Nanobody design against a Flavobacteriaceae DUF6438 domain-containing protein

Target, the DUF6438 protein or one domain of it: MPISPFKTISLERTMCYGDCPVYTVKINANGRVKLKQEGNIFEGWKHVVSWQIDRGKINKINEVIHKYGYFTLKENEGEVLYATDHPYCITKIELQDGTKRKIEHYLGDNMYPKRLTTIENWIDKLIETEIYLSQI

Starting nanobody, numbered sequentially along the chain: QVQLVESGGGLVQPGGSLRLSCAASRSLSDFYTTGWYRQAPGKERESVASHFSNGKTKYADSVKGRFTISRDNAKNTVYLQMNSLKPEDTAVYYCTTSELGAPSASWGQGTQVTVSS

This is the structural model for those sequences.
């Protein structure tokens, strides 16, 4: 089966114990990235920014998704929750051929395949999320 | 995986000063935040000061103007300069780091600061 490029990617990171940013990024097939970030409940602010990634980065994101098997990963049957303070990384990827997958990855659950974490971290690295986050 | 080693705590009189150090086993540029939390007996751990990767800093209201967070990137070390110390500053102080995508923040073992006459 030929590997379809992505149409859209959504990646969300939720609250942790500590100073973790809470945000969602959305990436379109043309390389447009939109970030929505929230401050903590006491500050009540939101930060929204958009930027463009080049074709090389788009190609690398497609390579990462398929090389590490985002659509073939086995999710664990349930979750093992020792601590309640770990974040989720929630991804939703739609391919141009209409294939869709959503994975709600509790980062405190070590039963998830490590290649899922690799995909999640590479997406943030390739779009350079850290540069665009509001750091107060 | 990062190791954080705090030092510089101790006993000091009200109005005195202390400088806390936190040596990290990795480059500070790897982290989204580095900072200090503290926990007094019977209280929840609270944020004291944070240093963000863009150079901005944040302080708890109770320490603004008295405490200064800083970094020495060559030594992979984060500092907390604490001036005009009060008995209310008595706590175990913890160094912490976070990086994007990590399952949790990293914490040091803590260093005791006691402000007492």
């Amino acid at each position: 089966m030929p590997i379809s490029p992505f149409k859209t990617i959504s990646l969300e990171r939720t609250m942790c114990y500590g100073d973790c940013p809470v945000y969602t990024v959305k990436i379109n097939a043309n390389g447009r990235v939109k970030l929505k970030q929230e401050g903590n409940i006491f500050e009540g602010w939101k930060h929204v920014v958009s930027w463009q990634i080049d074709r090389g980065k788009i190609n690398k994101i497609n390579e990462v998704i398929h090389k590490y098997g985002y659509f073939t990963l086995k999710e664990n049957e349930g979750e093992v929750l020792y601590a309640t303070d770990h974040p989720y990384c929630i991804t939703k990827i739609e391919l141009q051929d209409g294939t869709k997958r959503k994975i709600e990855h509790y980062l405190g659950d070590n039963m998830y395949p490590k290649r899922l974490t690799t995909i999640e971290n590479w997406i943030d690295k390739l779009i350079e999320t850290e540069i665009y986050l509001s750091q107060i | 995986q990062v190791q954080l080693v705090e030092s510089g705590g101790g006993l000091v009189q009200p109005g005195g000063s202390l400088r806390l150090s936190c040596a990290a086993s990795r480059s500070l540029s790897d982290f989204y935040t580095t900072g200090w939390y503290r926990q007094a007996p019977g209280k929840e751990r609270e944020s004291v000061a944070s240093h963000f990767s863009n150079g901005k800093t944040k302080y708890a209201d109770s320490v603004k103007g008295r405490f200064t967070i800083s970094r020495d990137n060559a030594k992979n070390t984060v500092y907390l300069q604490m001036n005009s110390l009060k008995p209310e500053d008595t706590a175990v102080y913890y160094c912490t780091t976070s990086e994007l995508g990590a399952p949790s923040a990293s914490w040091g073992q803590g260093t005791q600061v006691t402000v007492s006459s």

All structures and binding changes described here were predicted by computation, and none was observed in an experiment.

1. F52H+P103T ranked lower than the starting nanobody, which remained the current lead. In the binder, F52 of CDR2 had rested against target Q135, and P103 of CDR3 against target L107. The variant could not be placed reliably on the target. Both substitutions made a nonpolar contact more polar, which may have hurt, but their effects could not be separated.

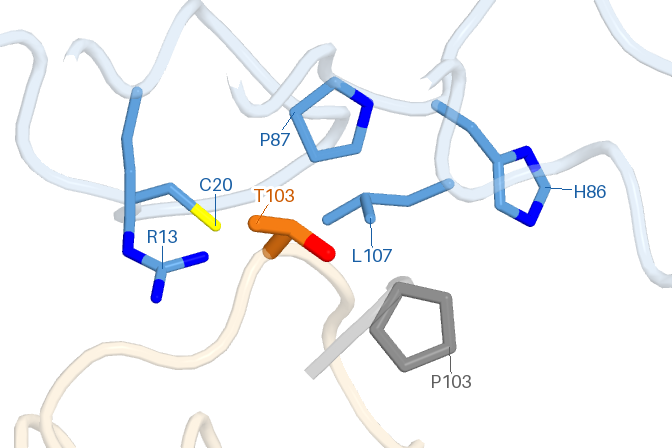
P103T, with the variant laid onto the earlier pose, shows the old side chain in gray, the new one in orange and target residues including H86, P87 and L107 in blue. Dashes in these pictures mark polar contacts in a single prediction; the text counts only contacts that most of the models share.

2. Y32F+G101R was predicted to destabilize the complex and was dropped. Binder Y32, in CDR1, had lain against target P21, L133 and Q135 and hydrogen-bonded to the backbone of S134. Binder G101, in CDR3, had only grazed target R13, L107 and N121. No dependable binding geometry emerged. Removing the tyrosine hydroxyl or bringing a long cation near R13 could each have contributed.

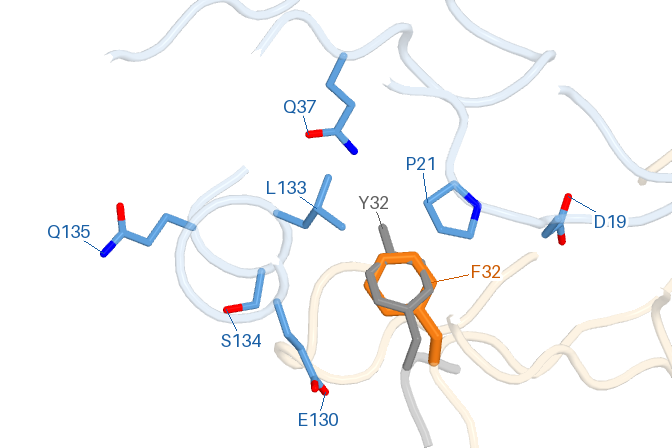
Y32F is shown with target P21, L133, S134 and Q135.

3. Y32L+G101Y ranked level with the current lead and was not kept. Binder L32 still touched target P21 and reached E130, but gave up L133, Q135 and the hydrogen bond to S134. Binder Y101 settled against target N121, while binder L100 lost P21. That hydrogen bond was evidently dispensable in this combination, although a gain at one position may have masked a loss at the other.

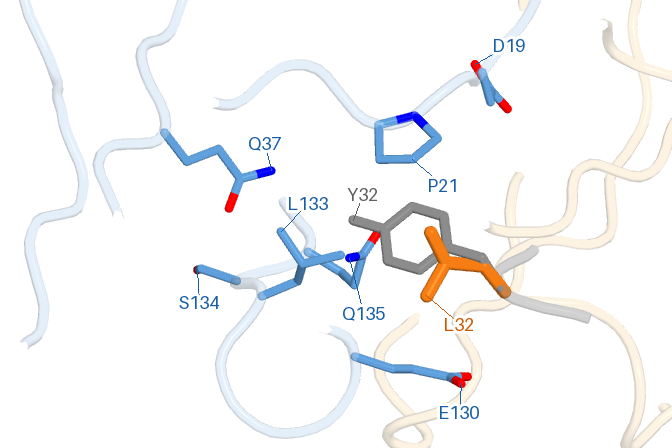
Y32L is shown with target P21, E130, L133 and Q135.

4. With S50D+F52Y, both in CDR2, the design ranked lower and was set aside. Binder S50 had hydrogen-bonded to target D19, and F52 had contacted target Q135; the variant's placement was too uncertain to assign new contacts. An aspartate facing D19 would pair two negative charges, a plausible cause, though the added hydroxyl at 52 could also have mattered.

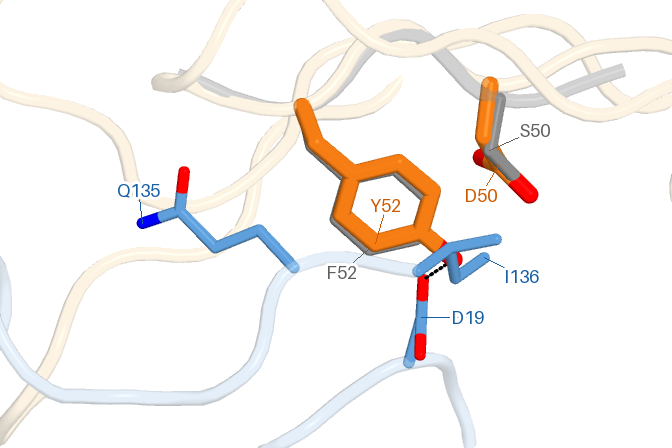
S50D+F52Y is shown with target D19, Q135 and I136.

5. L100F left the predicted stability about unchanged, so the current lead stood. The CDR3 leucine had touched target P21, E130 and L133. Phenylalanine kept P21 and L133, lost E130, and extended to Y23 on a strand and to the helical residues D124 and T129. The patch had room for a ring, but wider coverage alone brought no clear benefit.

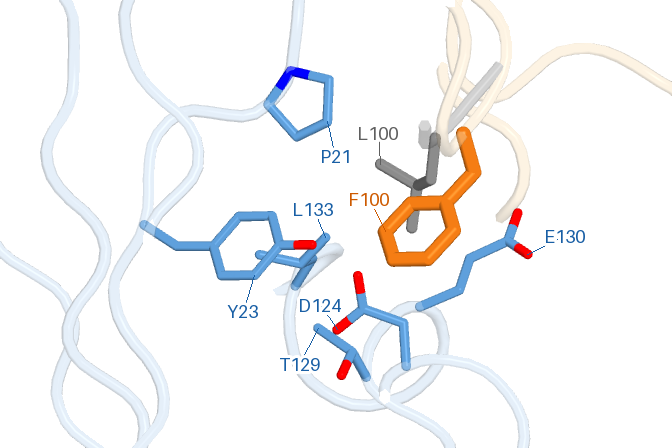
L100F is shown with target P21, Y23, D124, T129, E130 and L133.

6. T33S+P103V ranked about the same as the current lead and was not adopted. In CDR1, binder S33 retained the threonine's contact with target D19 and added a hydrogen bond to it, while binder S98 lost its bond to the D19 backbone. Valine at 103 met target L107 as proline had. In effect, one polar contact replaced another, and a small nonpolar side chain stayed beside L107.

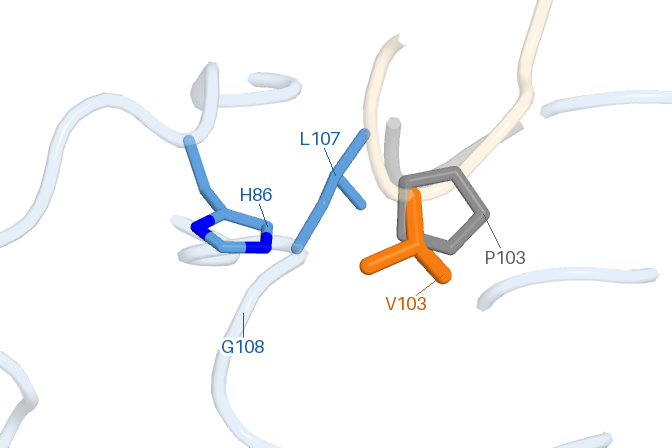
P103V is shown with target H86, L107 and G108.

7. N54S made no appreciable difference to the ranking, and the current lead kept its asparagine. This CDR2 residue had leaned on target Q135 and hydrogen-bonded to it through the binder backbone. Serine preserved the backbone bond and replaced the packing with a side-chain hydrogen bond, apparently an even exchange.

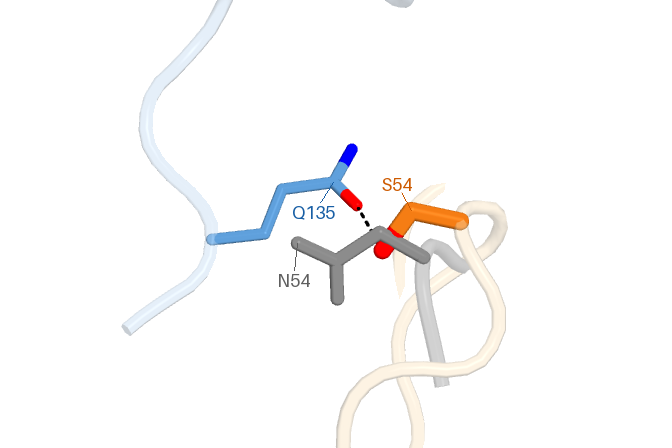
N54S is shown with target Q135.

8. Y32Q was predicted to destabilize the complex and was discarded. The tyrosine had spanned target P21, L133 and Q135 and bonded to the S134 backbone, whereas glutamine yielded no trustworthy arrangement of the two proteins. Since this change came alone, it suggested that hydrogen-bonding ability could not replace nonpolar surface against the target's proline and leucine.

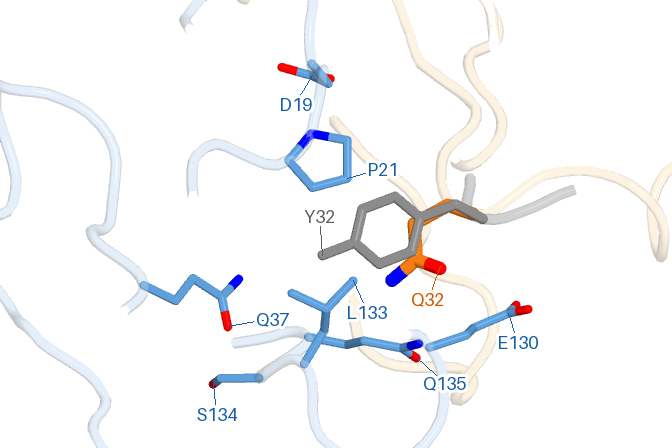
Y32Q is shown with target P21, L133, S134 and Q135.

9. F52W ranked lower, leaving the current lead in place. Phenylalanine had sat against target Q135, and with tryptophan the binding mode became uncertain. The larger ring may have fitted poorly near the end of the target chain. Histidine and tyrosine had also appeared in lower-ranked designs, but only tryptophan was tested alone.

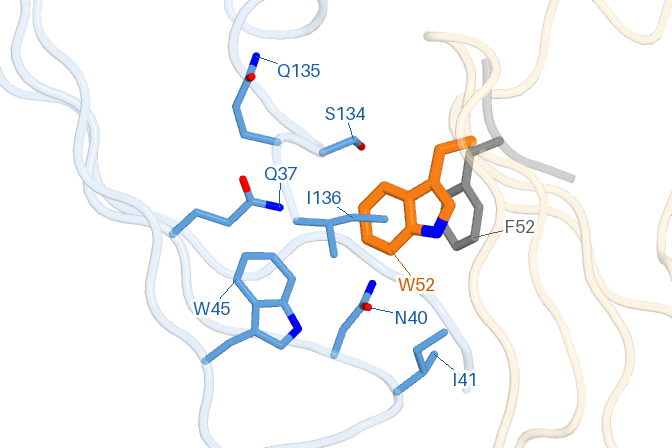
F52W is shown with target Q37, I41, W45, Q135 and I136.

10. K56I+G101S was predicted to destabilize the complex and was not carried forward. Binder K56, in CDR2, had been only at the fringe of target Q135 and I136, and G101 at the fringe of target R13, L107 and N121. The variant had no well-defined position on the target. Such faint original contacts did not explain the result.

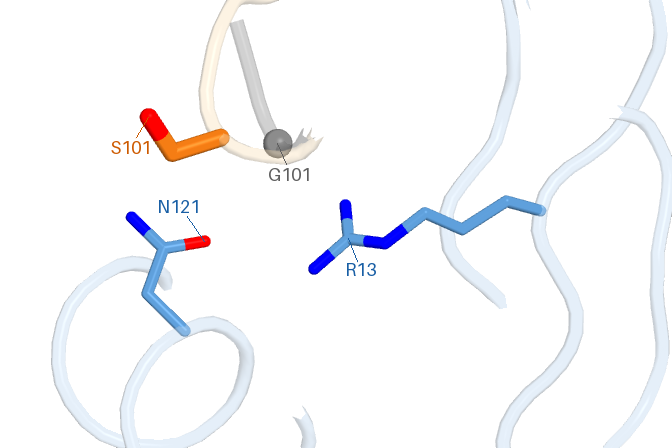
G101S is shown with target R13 and N121.

11. T33S+N54S ranked higher and became the current lead. Binder S33 hydrogen-bonded to target D19 in place of the threonine's packing, and S54 bonded to target Q135 through both backbone and side chain. Binder S98 lost its bond to the D19 backbone, and binder S104 lost contact with target H86. Small hydroxyl side chains plausibly suited these polar partners. However, N54S alone and T33S with P103V had both been neutral, so the gain belonged to the pair.

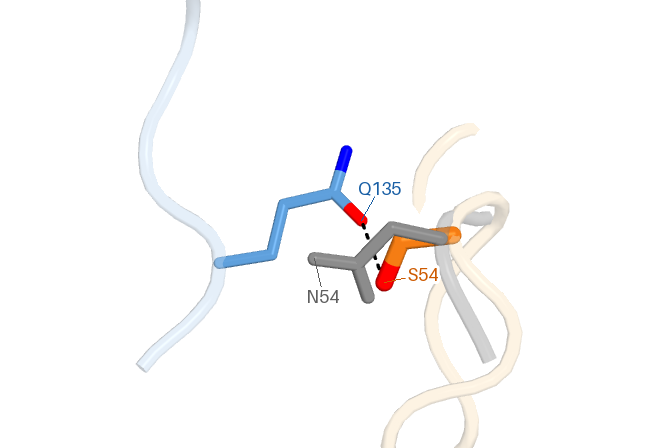
N54S is shown beside target Q135.

12. S98F+L100F, both in CDR3, was predicted to stabilize the complex and replaced the current lead. Binder S98 had by then only skimmed target D19 and C20, whereas F98 lay against C20 and P21. Binder L100 had touched target Y23, D124 and E130 in that lead; F100 kept those and added P21, T129 and L133. Binder S33 lost its hydrogen bond to D19. The rings probably buried more nonpolar surface around P21. L100F had been neutral in the starting design, which pointed to F98 or the combination without settling the matter.

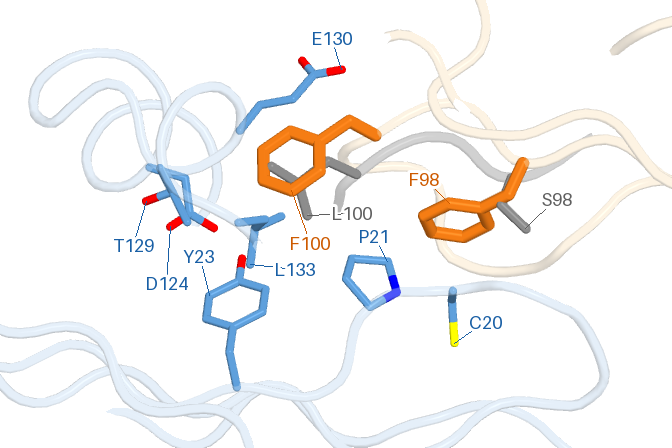
S98F+L100F is shown with target C20, P21, Y23, D124, T129 and L133.

13. F98G ranked far lower than the current lead and was rejected. Glycine lost the ring's contacts with target C20 and P21 and merely brushed D19, and binder F100 also came away from P21. This single change showed how much the predicted complex depended on F98. The ring probably both covered the target loop and supported F100, although glycine may also have loosened CDR3.

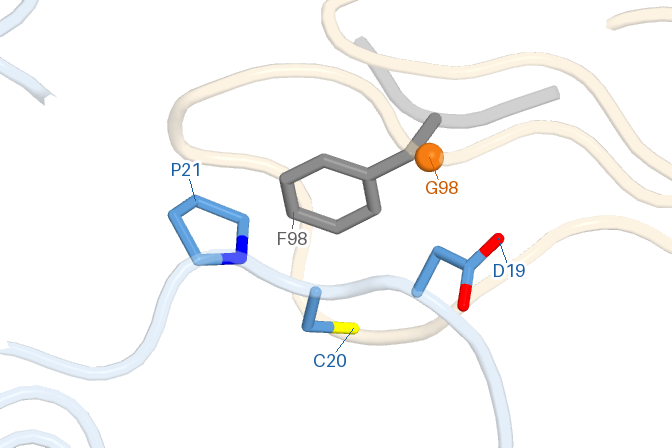
F98G is shown with target D19, C20 and P21.

14. F98R+S104T was predicted to destabilize the complex greatly, and the current lead stayed. Binder F98 had covered target C20 and P21, and S104, also in CDR3, was back in contact with target H86. No reliable complex was obtained for the variant. A charged side chain would suit the cysteine and proline poorly, even with D19 nearby. That agreed with the glycine result, though S104T may have shared the blame.

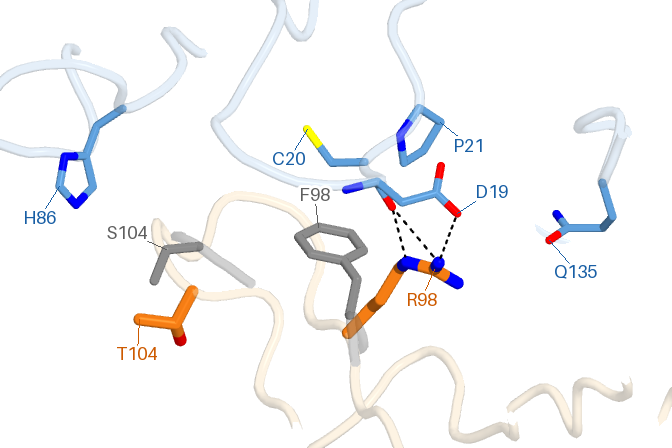
F98R+S104T is shown with target D19, C20, P21 and H86.

15. E99K ranked higher and was carried forward as the current lead. Neither glutamate nor lysine at this CDR3 position touched the target consistently. Elsewhere, binder Y32 regained its hydrogen bond to the target S134 backbone, S33 bonded to the target D19 backbone, and S54 exchanged its side-chain bond to target Q135 for packing. Direct contacts did not account for the gain. Reversing the charge may have favored an approach to target D19, D124 and E130, or altered the shape of CDR3.

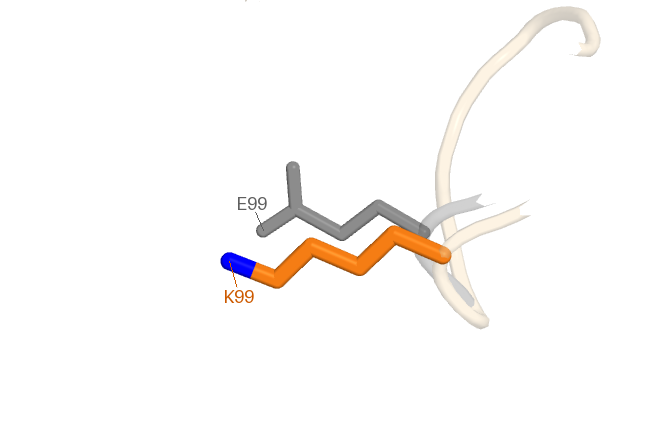
E99K is shown with no target residue close enough to be drawn.

16. Y32E ranked far lower and was not retained. The tyrosine's contacts with target P21, L133, S134 and Q135 gave way to a complex too uncertain to interpret. As with glutamine, a polar side chain probably covered this partly nonpolar site poorly. Glutamate also brought a negative charge near target D19 and E130, which may have added to the penalty.

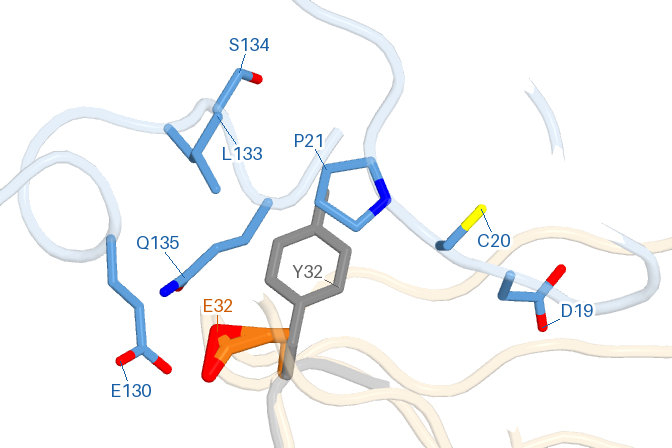
Y32E, with the variant laid onto the earlier pose, is shown with target D19, P21, E130, L133 and Q135.

17. Y32W was predicted to stabilize the complex and became the current lead. Tryptophan kept target P21, L133 and Q135 and extended its packing to E130 and S134. The hydrogen bond to the S134 backbone was replaced by one to the D19 backbone, and the residue's own backbone bonded to Q135. Binder S33 switched from bonding to packing with D19, and S54 did the reverse with Q135. The broad indole, with its NH donor, appeared well suited to bridging the target's D19 loop and C-terminal segment.

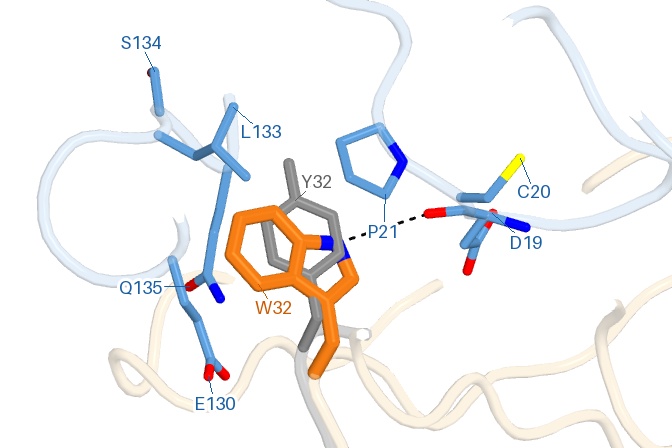
Y32W is shown with target D19, P21, E130, L133, S134 and Q135.

18. K58N+S104D ranked lower, and the current lead was unchanged. Binder K58, in CDR2, had formed a salt bridge with target E43; asparagine lost it and touched target F42 instead. Binder D104 kept the serine's hydrogen bond and packing with target H86 and also reached P87. Binder S33 lost contact with target D19, and K56 with target I136. The broken salt bridge was a likely cost, but neither change was tested alone.

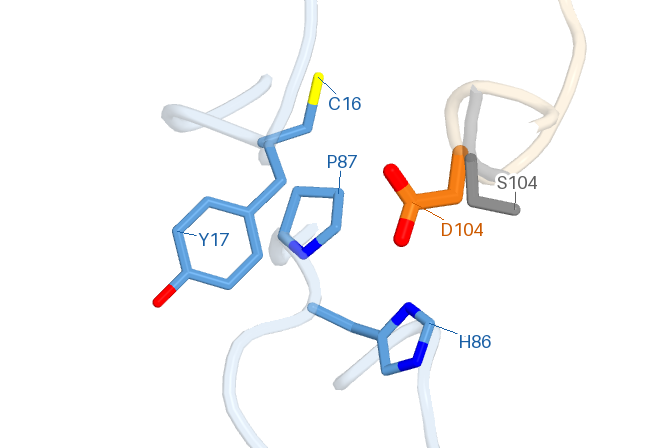
S104D is shown with target C16, Y17, H86 and P87.

The best nanobody overall was design 17, carrying Y32W+T33S+N54S+S98F+E99K+L100F. It ranked far higher than the start, and its interface was predicted with confidence.

Final sequence: QVQLVESGGGLVQPGGSLRLSCAASRSLSDFWSTGWYRQAPGKERESVASHFSSGKTKYADSVKGRFTISRDNAKNTVYLQMNSLKPEDTAVYYCTTFKFGAPSASWGQGTQVTVSS

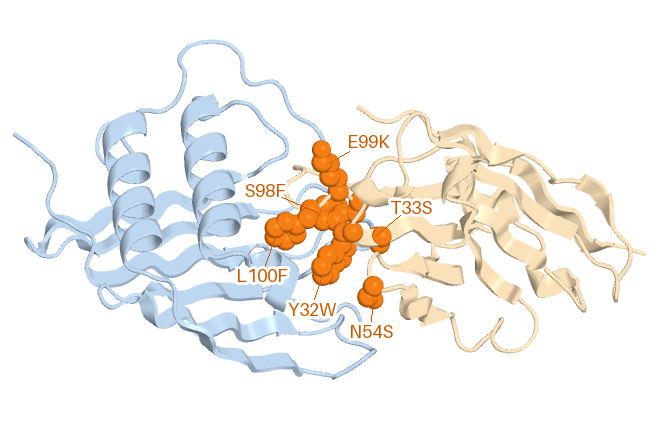
The whole final complex is shown with the target in pale blue, the binder in pale orange and the side chains that differ from the start as orange spheres.

The predictions favored aromatic coverage around target P21. Binder W32 reached from there to L133 and Q135, F98 covered C20 and P21, and F100 extended toward Y23, D124, T129 and E130. Single changes supported W32 and F98 most directly, while phenylalanine at 100 was neutral on its own.

Around this core, the favored designs offered hydroxyl groups to polar target residues: binder Y37 and S50 to D19, S53 and S54 to Q135, and S104 to H86. They also kept a small S33 beside D19, F52 against Q135 and I136, and K58 paired with E43. Binder P103 met target L107, and framework R45 and W107 lay against target Y17. Lysine was preferred to glutamate at binder position 99 despite making no lasting contact.

The clearest things to avoid, according to the predictions, were glutamine or glutamate at binder position 32, glycine at 98 and tryptophan at 52. Paired changes also argued, less firmly, against arginine at 98, an acidic side chain facing target D19, and giving up the salt bridge to target E43.